# Interface substitutions in an antibody Fv designed against TnpV

The target is TnpV, a transposon-encoded protein from Ruminococcus, of which the sequence used here may be a single domain. The binding site is largely helical, mixes nonpolar and charged side chains, and extends into a loop near the C-terminus.

Target sequence: MLFKSKQTVDGAPVWEVDTDTQTVRHRNPKTGETERYVFHTDHIRYYLHHIEDMRPDLLQEIVDKGEIYKHLDELDTKVTDAVNRQTELLMQSSRDYQAAVMSGRIDQSGAIGNLLRMQAQRAVYDTMIYLWKDDE

Starting Fv: VH: EVQLVQSGAEVKKPGASVKVSCKASGYTFTKYQIHWVRQAPGQGLEWIGGIFPKYNVTVYRRKFQGRVTMTADTSTSTVYMELSSLRSEDTAVYYCARNRGWKGFDVWGQGTLVTVSS VL: DVQVTQSPSSLSASVGDRVTITCRSSQSVDPEPPLSFLSWYLHKPGKAPQLLIYEISKRASGVPDRFSGSGSGTDFTLTISSLQPEDFATYYCMQSEFSEATFGQGTKVEIK

The prefixes H: and L: mark the binder's heavy and light chains, and unprefixed residues belong to the target. Numbering is sequential along each chain. Every complex described is a computed model, and every outcome is predicted rather than measured.

At the start, CDR-H2 lies against Gln86 and the helix carrying Ala123 and Asp126, while CDR-H3 reaches Leu131. CDR-L1 meets His71, Leu75 and Lys78, and CDR-L3 covers Val124 and Thr127. Each candidate is made from, and compared with, the incumbent, the best design so far.

## 1. L:Glu32Leu and L:Phe98Tyr

With L:Glu32Leu and L:Phe98Tyr, predicted binding is much stronger, and this candidate becomes the incumbent. In CDR-L1, a glutamate without a stable partner gives way to a leucine resting against Ile62. In CDR-L3, tyrosine retains phenylalanine's contacts with Val124 and Thr127, adds Ala82 and Met128, and now hydrogen-bonds to Gln86. Both changes plausibly help, but their contributions cannot be separated.

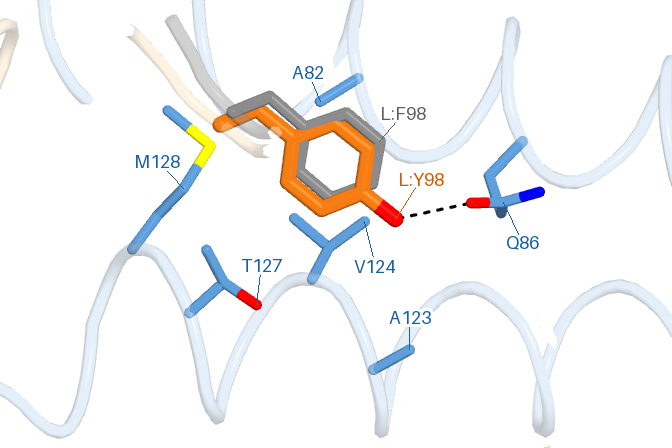
L:Phe98Tyr, with the old side chain gray, the new one orange, and target residues including Gln86, Val124 and Met128 blue. The close-ups each come from a single predicted structure, whose polar contacts are dashed; the text goes by what most predictions agree on, which may be fewer bonds.

## 2. H:Phe52Ser and L:Glu97Asp

Predicted affinity falls sharply with H:Phe52Ser and L:Glu97Asp, so neither is kept. In the incumbent, the CDR-H2 phenylalanine lies against Asp126, and the CDR-L3 glutamate forms a salt bridge with Lys78. Shorter side chains might miss these partners, but the candidate cannot be placed reliably enough on the target to tell.

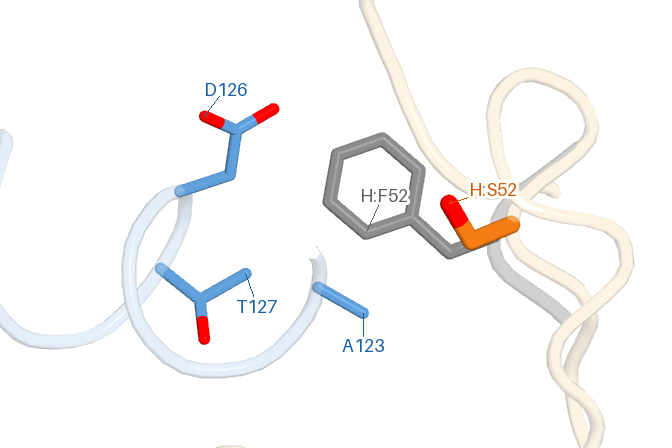
H:Phe52Ser, shown with Ala123, Asp126 and Thr127.

## 3. L:Pro33Ser

L:Pro33Ser is predicted to strengthen binding and is carried forward. Proline contacts Leu58 and Trp132, whereas serine only grazes His71 and Glu74. Nearby, L:Leu32 shifts from Ile62 to Lys65, L:Pro34 leaves Tyr47, and L:Asp30 no longer sits near the similarly charged Glu74. The benefit may come from letting CDR-L1 rearrange once proline's backbone constraint is lifted.

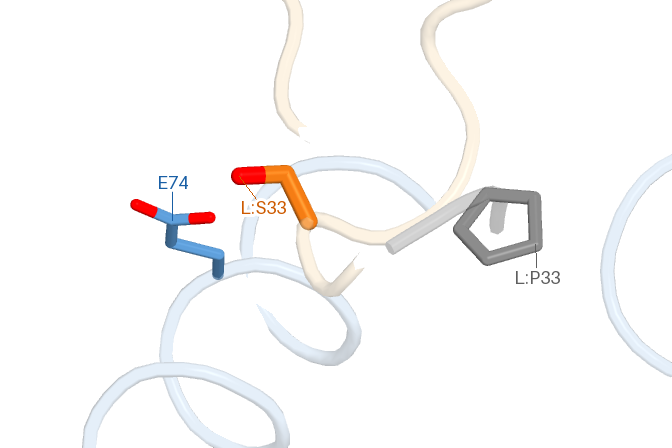
L:Pro33Ser beside Glu74, with the previous binder superimposed on the new pose.

## 4. L:Pro34Gly

L:Pro34Gly is expected to reduce affinity greatly, and the incumbent stands. This CDR-L1 proline nestles against His71, Glu74 and Leu75, with a backbone hydrogen bond to Lys78. Glycine merely brushes Leu131 and Trp132, and L:Leu35 loses Lys78. Poorer packing and a looser loop probably outweigh new hydrogen bonds between CDR-H1 and Glu136.

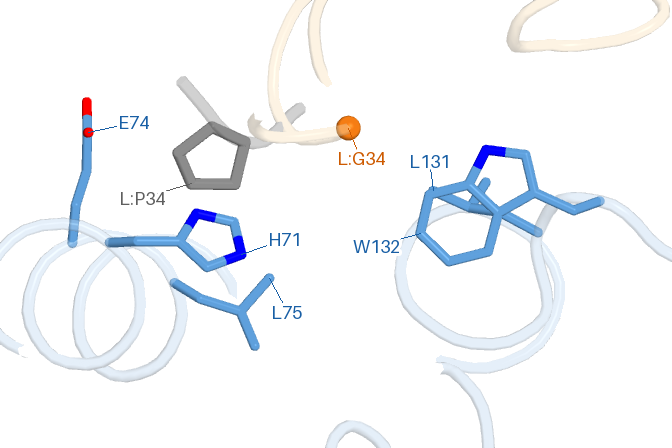
L:Pro34Gly, shown with His71, Glu74, Leu75, Leu131 and Trp132.

## 5. L:Tyr98Leu

Predicted binding is much weaker with L:Tyr98Leu, so tyrosine stays. Leucine still reaches Ala82 and Met128 but gives up Val124, Thr127 and the hydrogen bond to Gln86. Hydrophobicity alone seems insufficient where a broad ring can span the gap between helices and offer a polar tip.

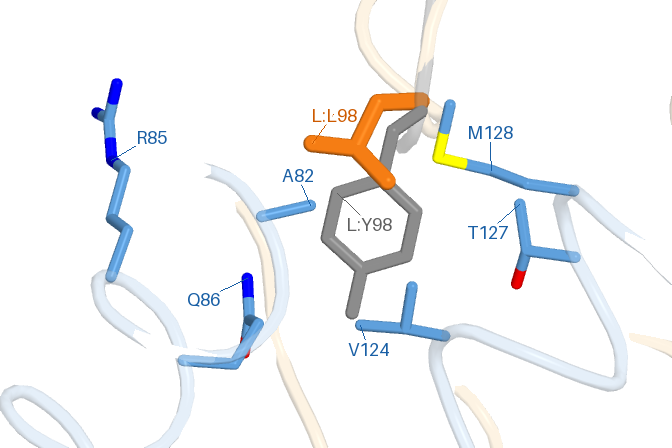
L:Tyr98Leu among Ala82, Gln86, Val124, Thr127 and Met128.

## 6. H:Tyr32Gln and L:Leu32Gly

Together, H:Tyr32Gln and L:Leu32Gly are predicted to weaken binding and are set aside. In CDR-H1, glutamine loses tyrosine's marginal contact with Glu136. In CDR-L1, leucine lies along Glu61 and Lys65 with its backbone bonded to His71, whereas glycine only skims Leu58 and Trp132. The backbone hydrogen bond from H:Thr58 to Gln86 also disappears. The leucine looks the greater loss, although neither substitution is tested alone.

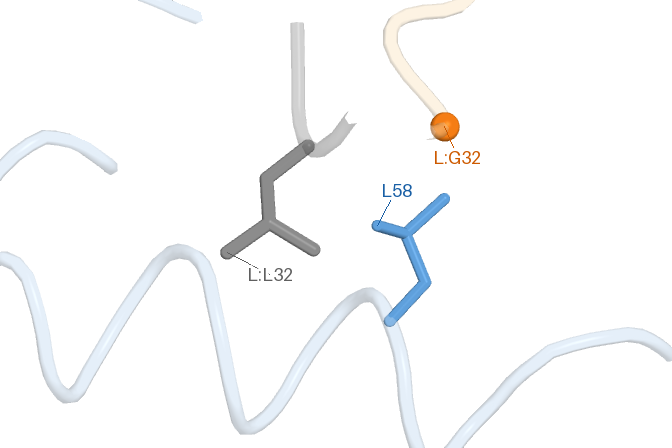
L:Leu32Gly near Leu58, with the previous binder superimposed on the new pose.

## 7. H:Val59His

With H:Val59His, predicted affinity falls, and valine is retained. Both side chains make only glancing contact with Gln86 and Leu89 from CDR-H2. Elsewhere, H:Lys54 gains a salt bridge to Asp126 and L:Glu97 loses its packing against Lys78. These mixed changes do not clearly explain the decline.

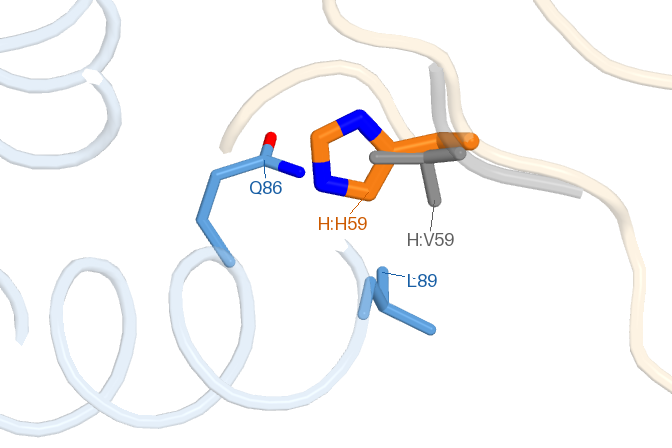
H:Val59His beside Gln86 and Leu89.

## 8. L:Leu35Asn

L:Leu35Asn is predicted to weaken binding greatly and is discarded. Leucine fits between Leu75, Met128 and Lys78. Asparagine keeps only Met128, to whose backbone it hydrogen-bonds. A polar amide apparently cannot repay the loss of nonpolar contact at this CDR-L1 position.

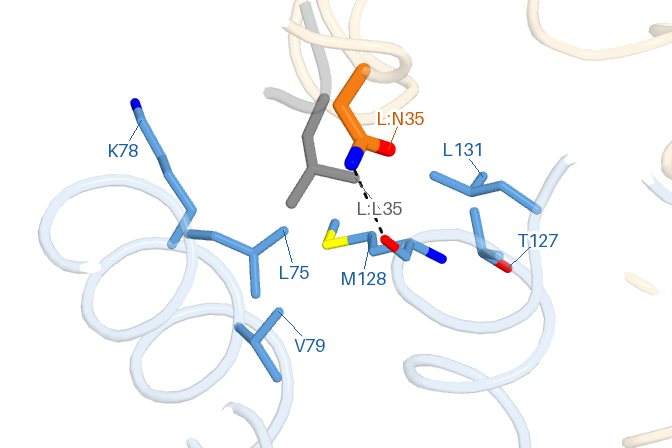
L:Leu35Asn, shown with Leu75, Lys78 and Met128.

## 9. L:Leu35Met

L:Leu35Met leaves predicted affinity about the same, and the incumbent keeps leucine. Methionine preserves the contacts with Leu75 and Lys78 while exchanging Met128 for Glu74. Set beside asparagine, it suggests that nonpolar character matters more here than exact shape.

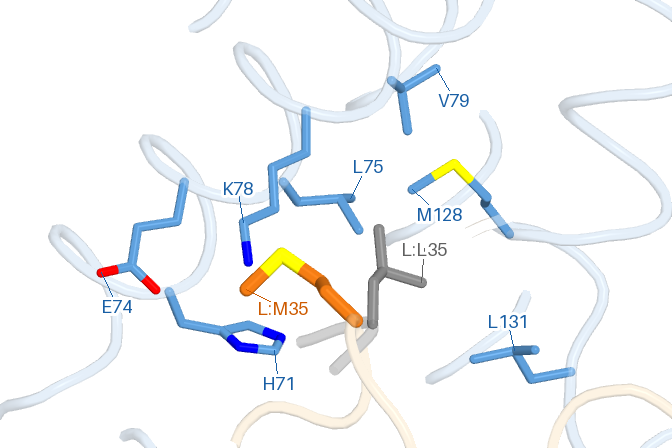
L:Leu35Met among Glu74, Leu75, Lys78 and Met128.

## 10. L:Pro34Phe

Predicted binding is essentially unchanged by L:Pro34Phe, which is not adopted. The ring keeps His71 and reaches Leu58, Leu131 and Trp132, in place of proline's contacts with Glu74, Leu75 and Lys78. Given the glycine result, the position seems to need a side chain that fills space against the target, with some freedom in how.

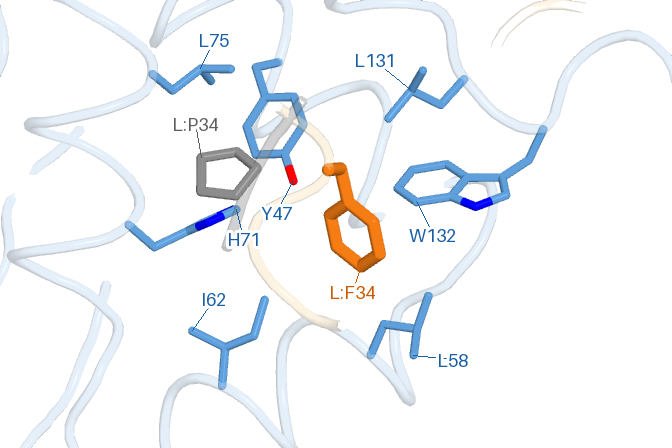
L:Pro34Phe, shown with Leu58, His71, Leu131 and Trp132.

## 11. H:Phe52Tyr

H:Phe52Tyr is expected to reduce affinity, so phenylalanine remains. Tyrosine keeps the contact with Asp126, hydrogen-bonds to it and also touches Ala123, so the contacts do not account for the loss. One possibility is that stripping water from the hydroxyl and carboxylate costs more than their bond returns.

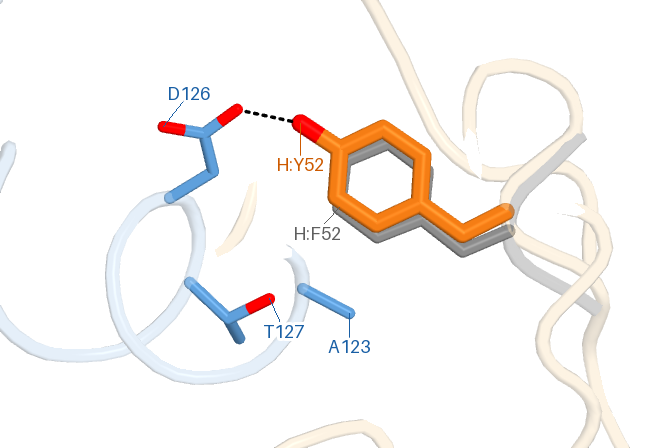
H:Phe52Tyr beside Ala123, Asp126 and Thr127.

## 12. H:Phe52His and L:Glu100Asn

The candidate carrying H:Phe52His and L:Glu100Asn has weaker predicted binding and is dropped. Histidine replaces phenylalanine's packing against Asp126 with a hydrogen bond, while H:Tyr55 loses its hold on that aspartate. In CDR-L3, asparagine forfeits glutamate's salt bridge to Arg85. Either substitution could be responsible.

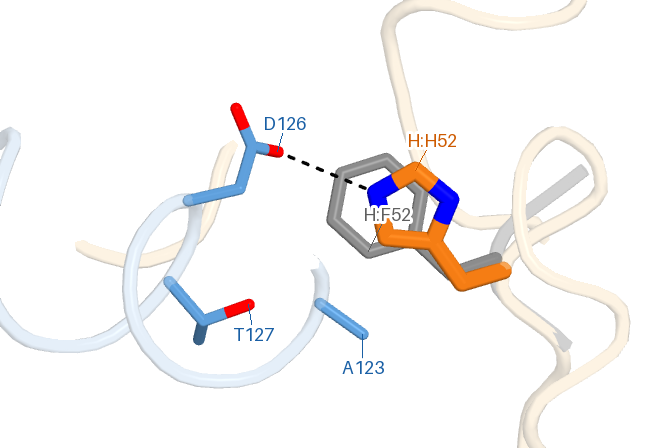
H:Phe52His, shown with Ala123, Asp126 and Thr127.

## 13. H:Tyr55Arg

Predicted affinity falls steeply with H:Tyr55Arg, leaving the incumbent in place. The CDR-H2 tyrosine lies across Arg122, Ala123 and Asp126, hydrogen-bonding to Asp126 and, through the backbone, to Gln119. Arginine forms a salt bridge with Asp126 but loses the Gln119 bond and brings positive charge close to Arg122. Repulsion and the missing ring probably outweigh the new ion pair.

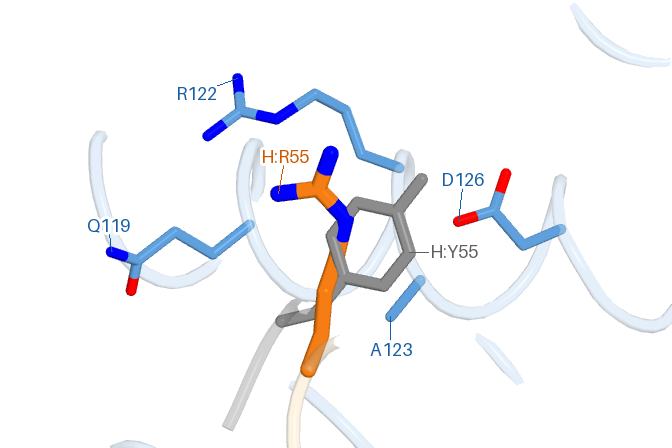
H:Tyr55Arg alongside Gln119, Arg122, Ala123 and Asp126.

## 14. L:Ser33Phe

L:Ser33Phe makes little difference to predicted binding, and serine is kept. Where serine lightly touches His71 and Glu74, phenylalanine settles against Glu67, Lys70 and His71. That such different residues fare alike supports the idea that the earlier gain comes from removing proline.

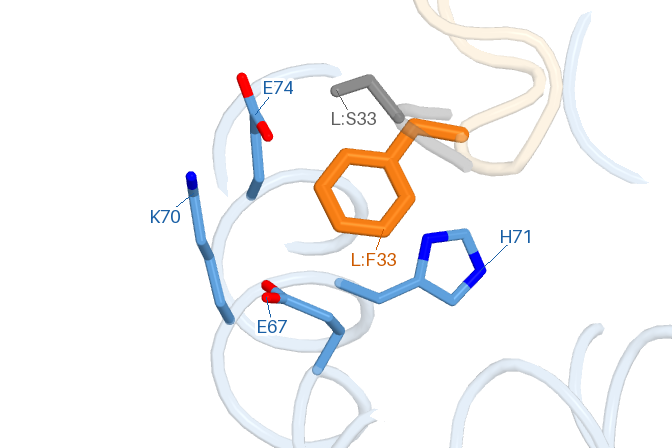
L:Ser33Phe beside Glu67, Lys70, His71 and Glu74.

## 15. H:Val59Asp and L:Glu97Val

Combining H:Val59Asp with L:Glu97Val is expected to reduce affinity greatly, and both are rejected. Aspartate trades valine's faint contacts for a salt bridge to Arg85, but the light-chain substitution removes both packing and a salt bridge with Lys78. Losing that pairing may be costly, although histidine has already shown H:Val59 to be sensitive to replacement.

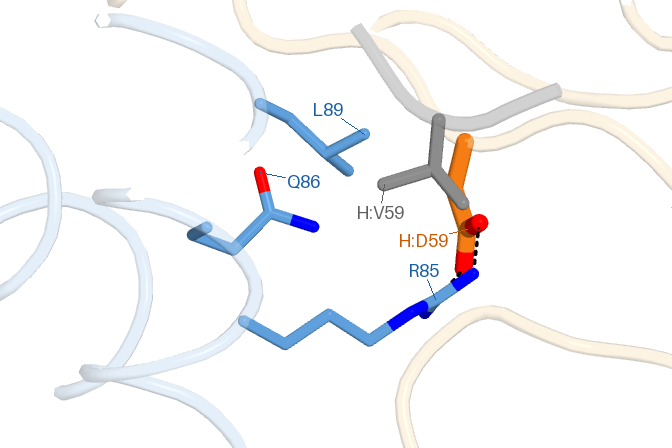
H:Val59Asp, shown with Arg85, Gln86 and Leu89.

## 16. L:Ser99Met

Predicted affinity rises with L:Ser99Met, making this candidate the incumbent. The CDR-L3 serine has no consistent target contact, and methionine only just reaches Gln86. In CDR-L1, however, L:Leu32 regains Ile62 and L:Ser33 hydrogen-bonds to His71 and Glu74. The effect may therefore be indirect, through a change in how the light chain sits.

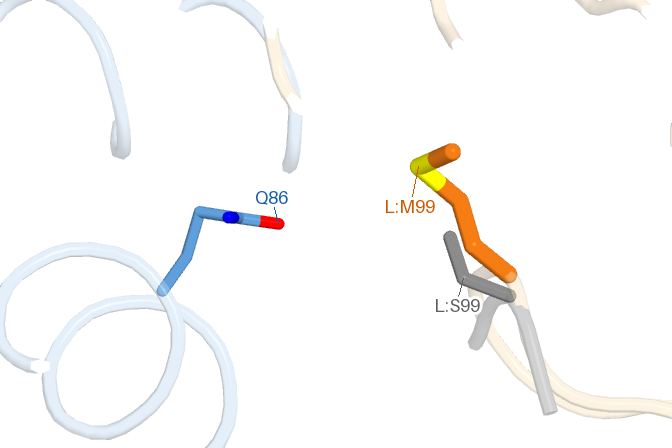
L:Ser99Met beside Gln86.

## The resulting design and the target's preferences

The best design overall is candidate 16, which carries L:Glu32Leu, L:Pro33Ser, L:Phe98Tyr and L:Ser99Met. Its interface is modelled with confidence, and its predicted binding is much stronger than that of the starting Fv.

Final Fv: VH: EVQLVQSGAEVKKPGASVKVSCKASGYTFTKYQIHWVRQAPGQGLEWIGGIFPKYNVTVYRRKFQGRVTMTADTSTSTVYMELSSLRSEDTAVYYCARNRGWKGFDVWGQGTLVTVSS VL: DVQVTQSPSSLSASVGDRVTITCRSSQSVDPLSPLSFLSWYLHKPGKAPQLLIYEISKRASGVPDRFSGSGSGTDFTLTISSLQPEDFATYYCMQSEYMEATFGQGTKVEIK

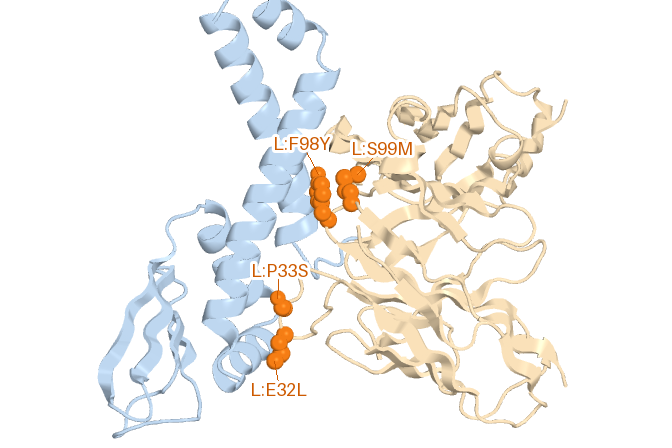
The whole final complex, with the target pale blue, the binder pale orange, and side chains that differ from the start as orange spheres.

In CDR-H2, the predictions favor aromatic rings against the helix bearing Asp126: tyrosine at H:55 and, preferably, phenylalanine at H:52. In CDR-L3, they favor tyrosine at L:98, spanning Ala82, Gln86, Val124, Thr127 and Met128, and methionine over serine at L:99. Glutamates at L:97 and L:100 appear worth keeping near Lys78 and Arg85, though that evidence comes only from paired substitutions.

In CDR-L1, they favor leucine or methionine at L:35 against Leu75, proline or phenylalanine at L:34, serine or phenylalanine rather than proline at L:33, and probably leucine at L:32. They disfavor glycine at L:34, a polar amide at L:35, leucine at L:98, histidine at H:59 and arginine at H:55 beside Arg122. Across these models, a new hydrogen bond or salt bridge seldom compensates for lost close packing.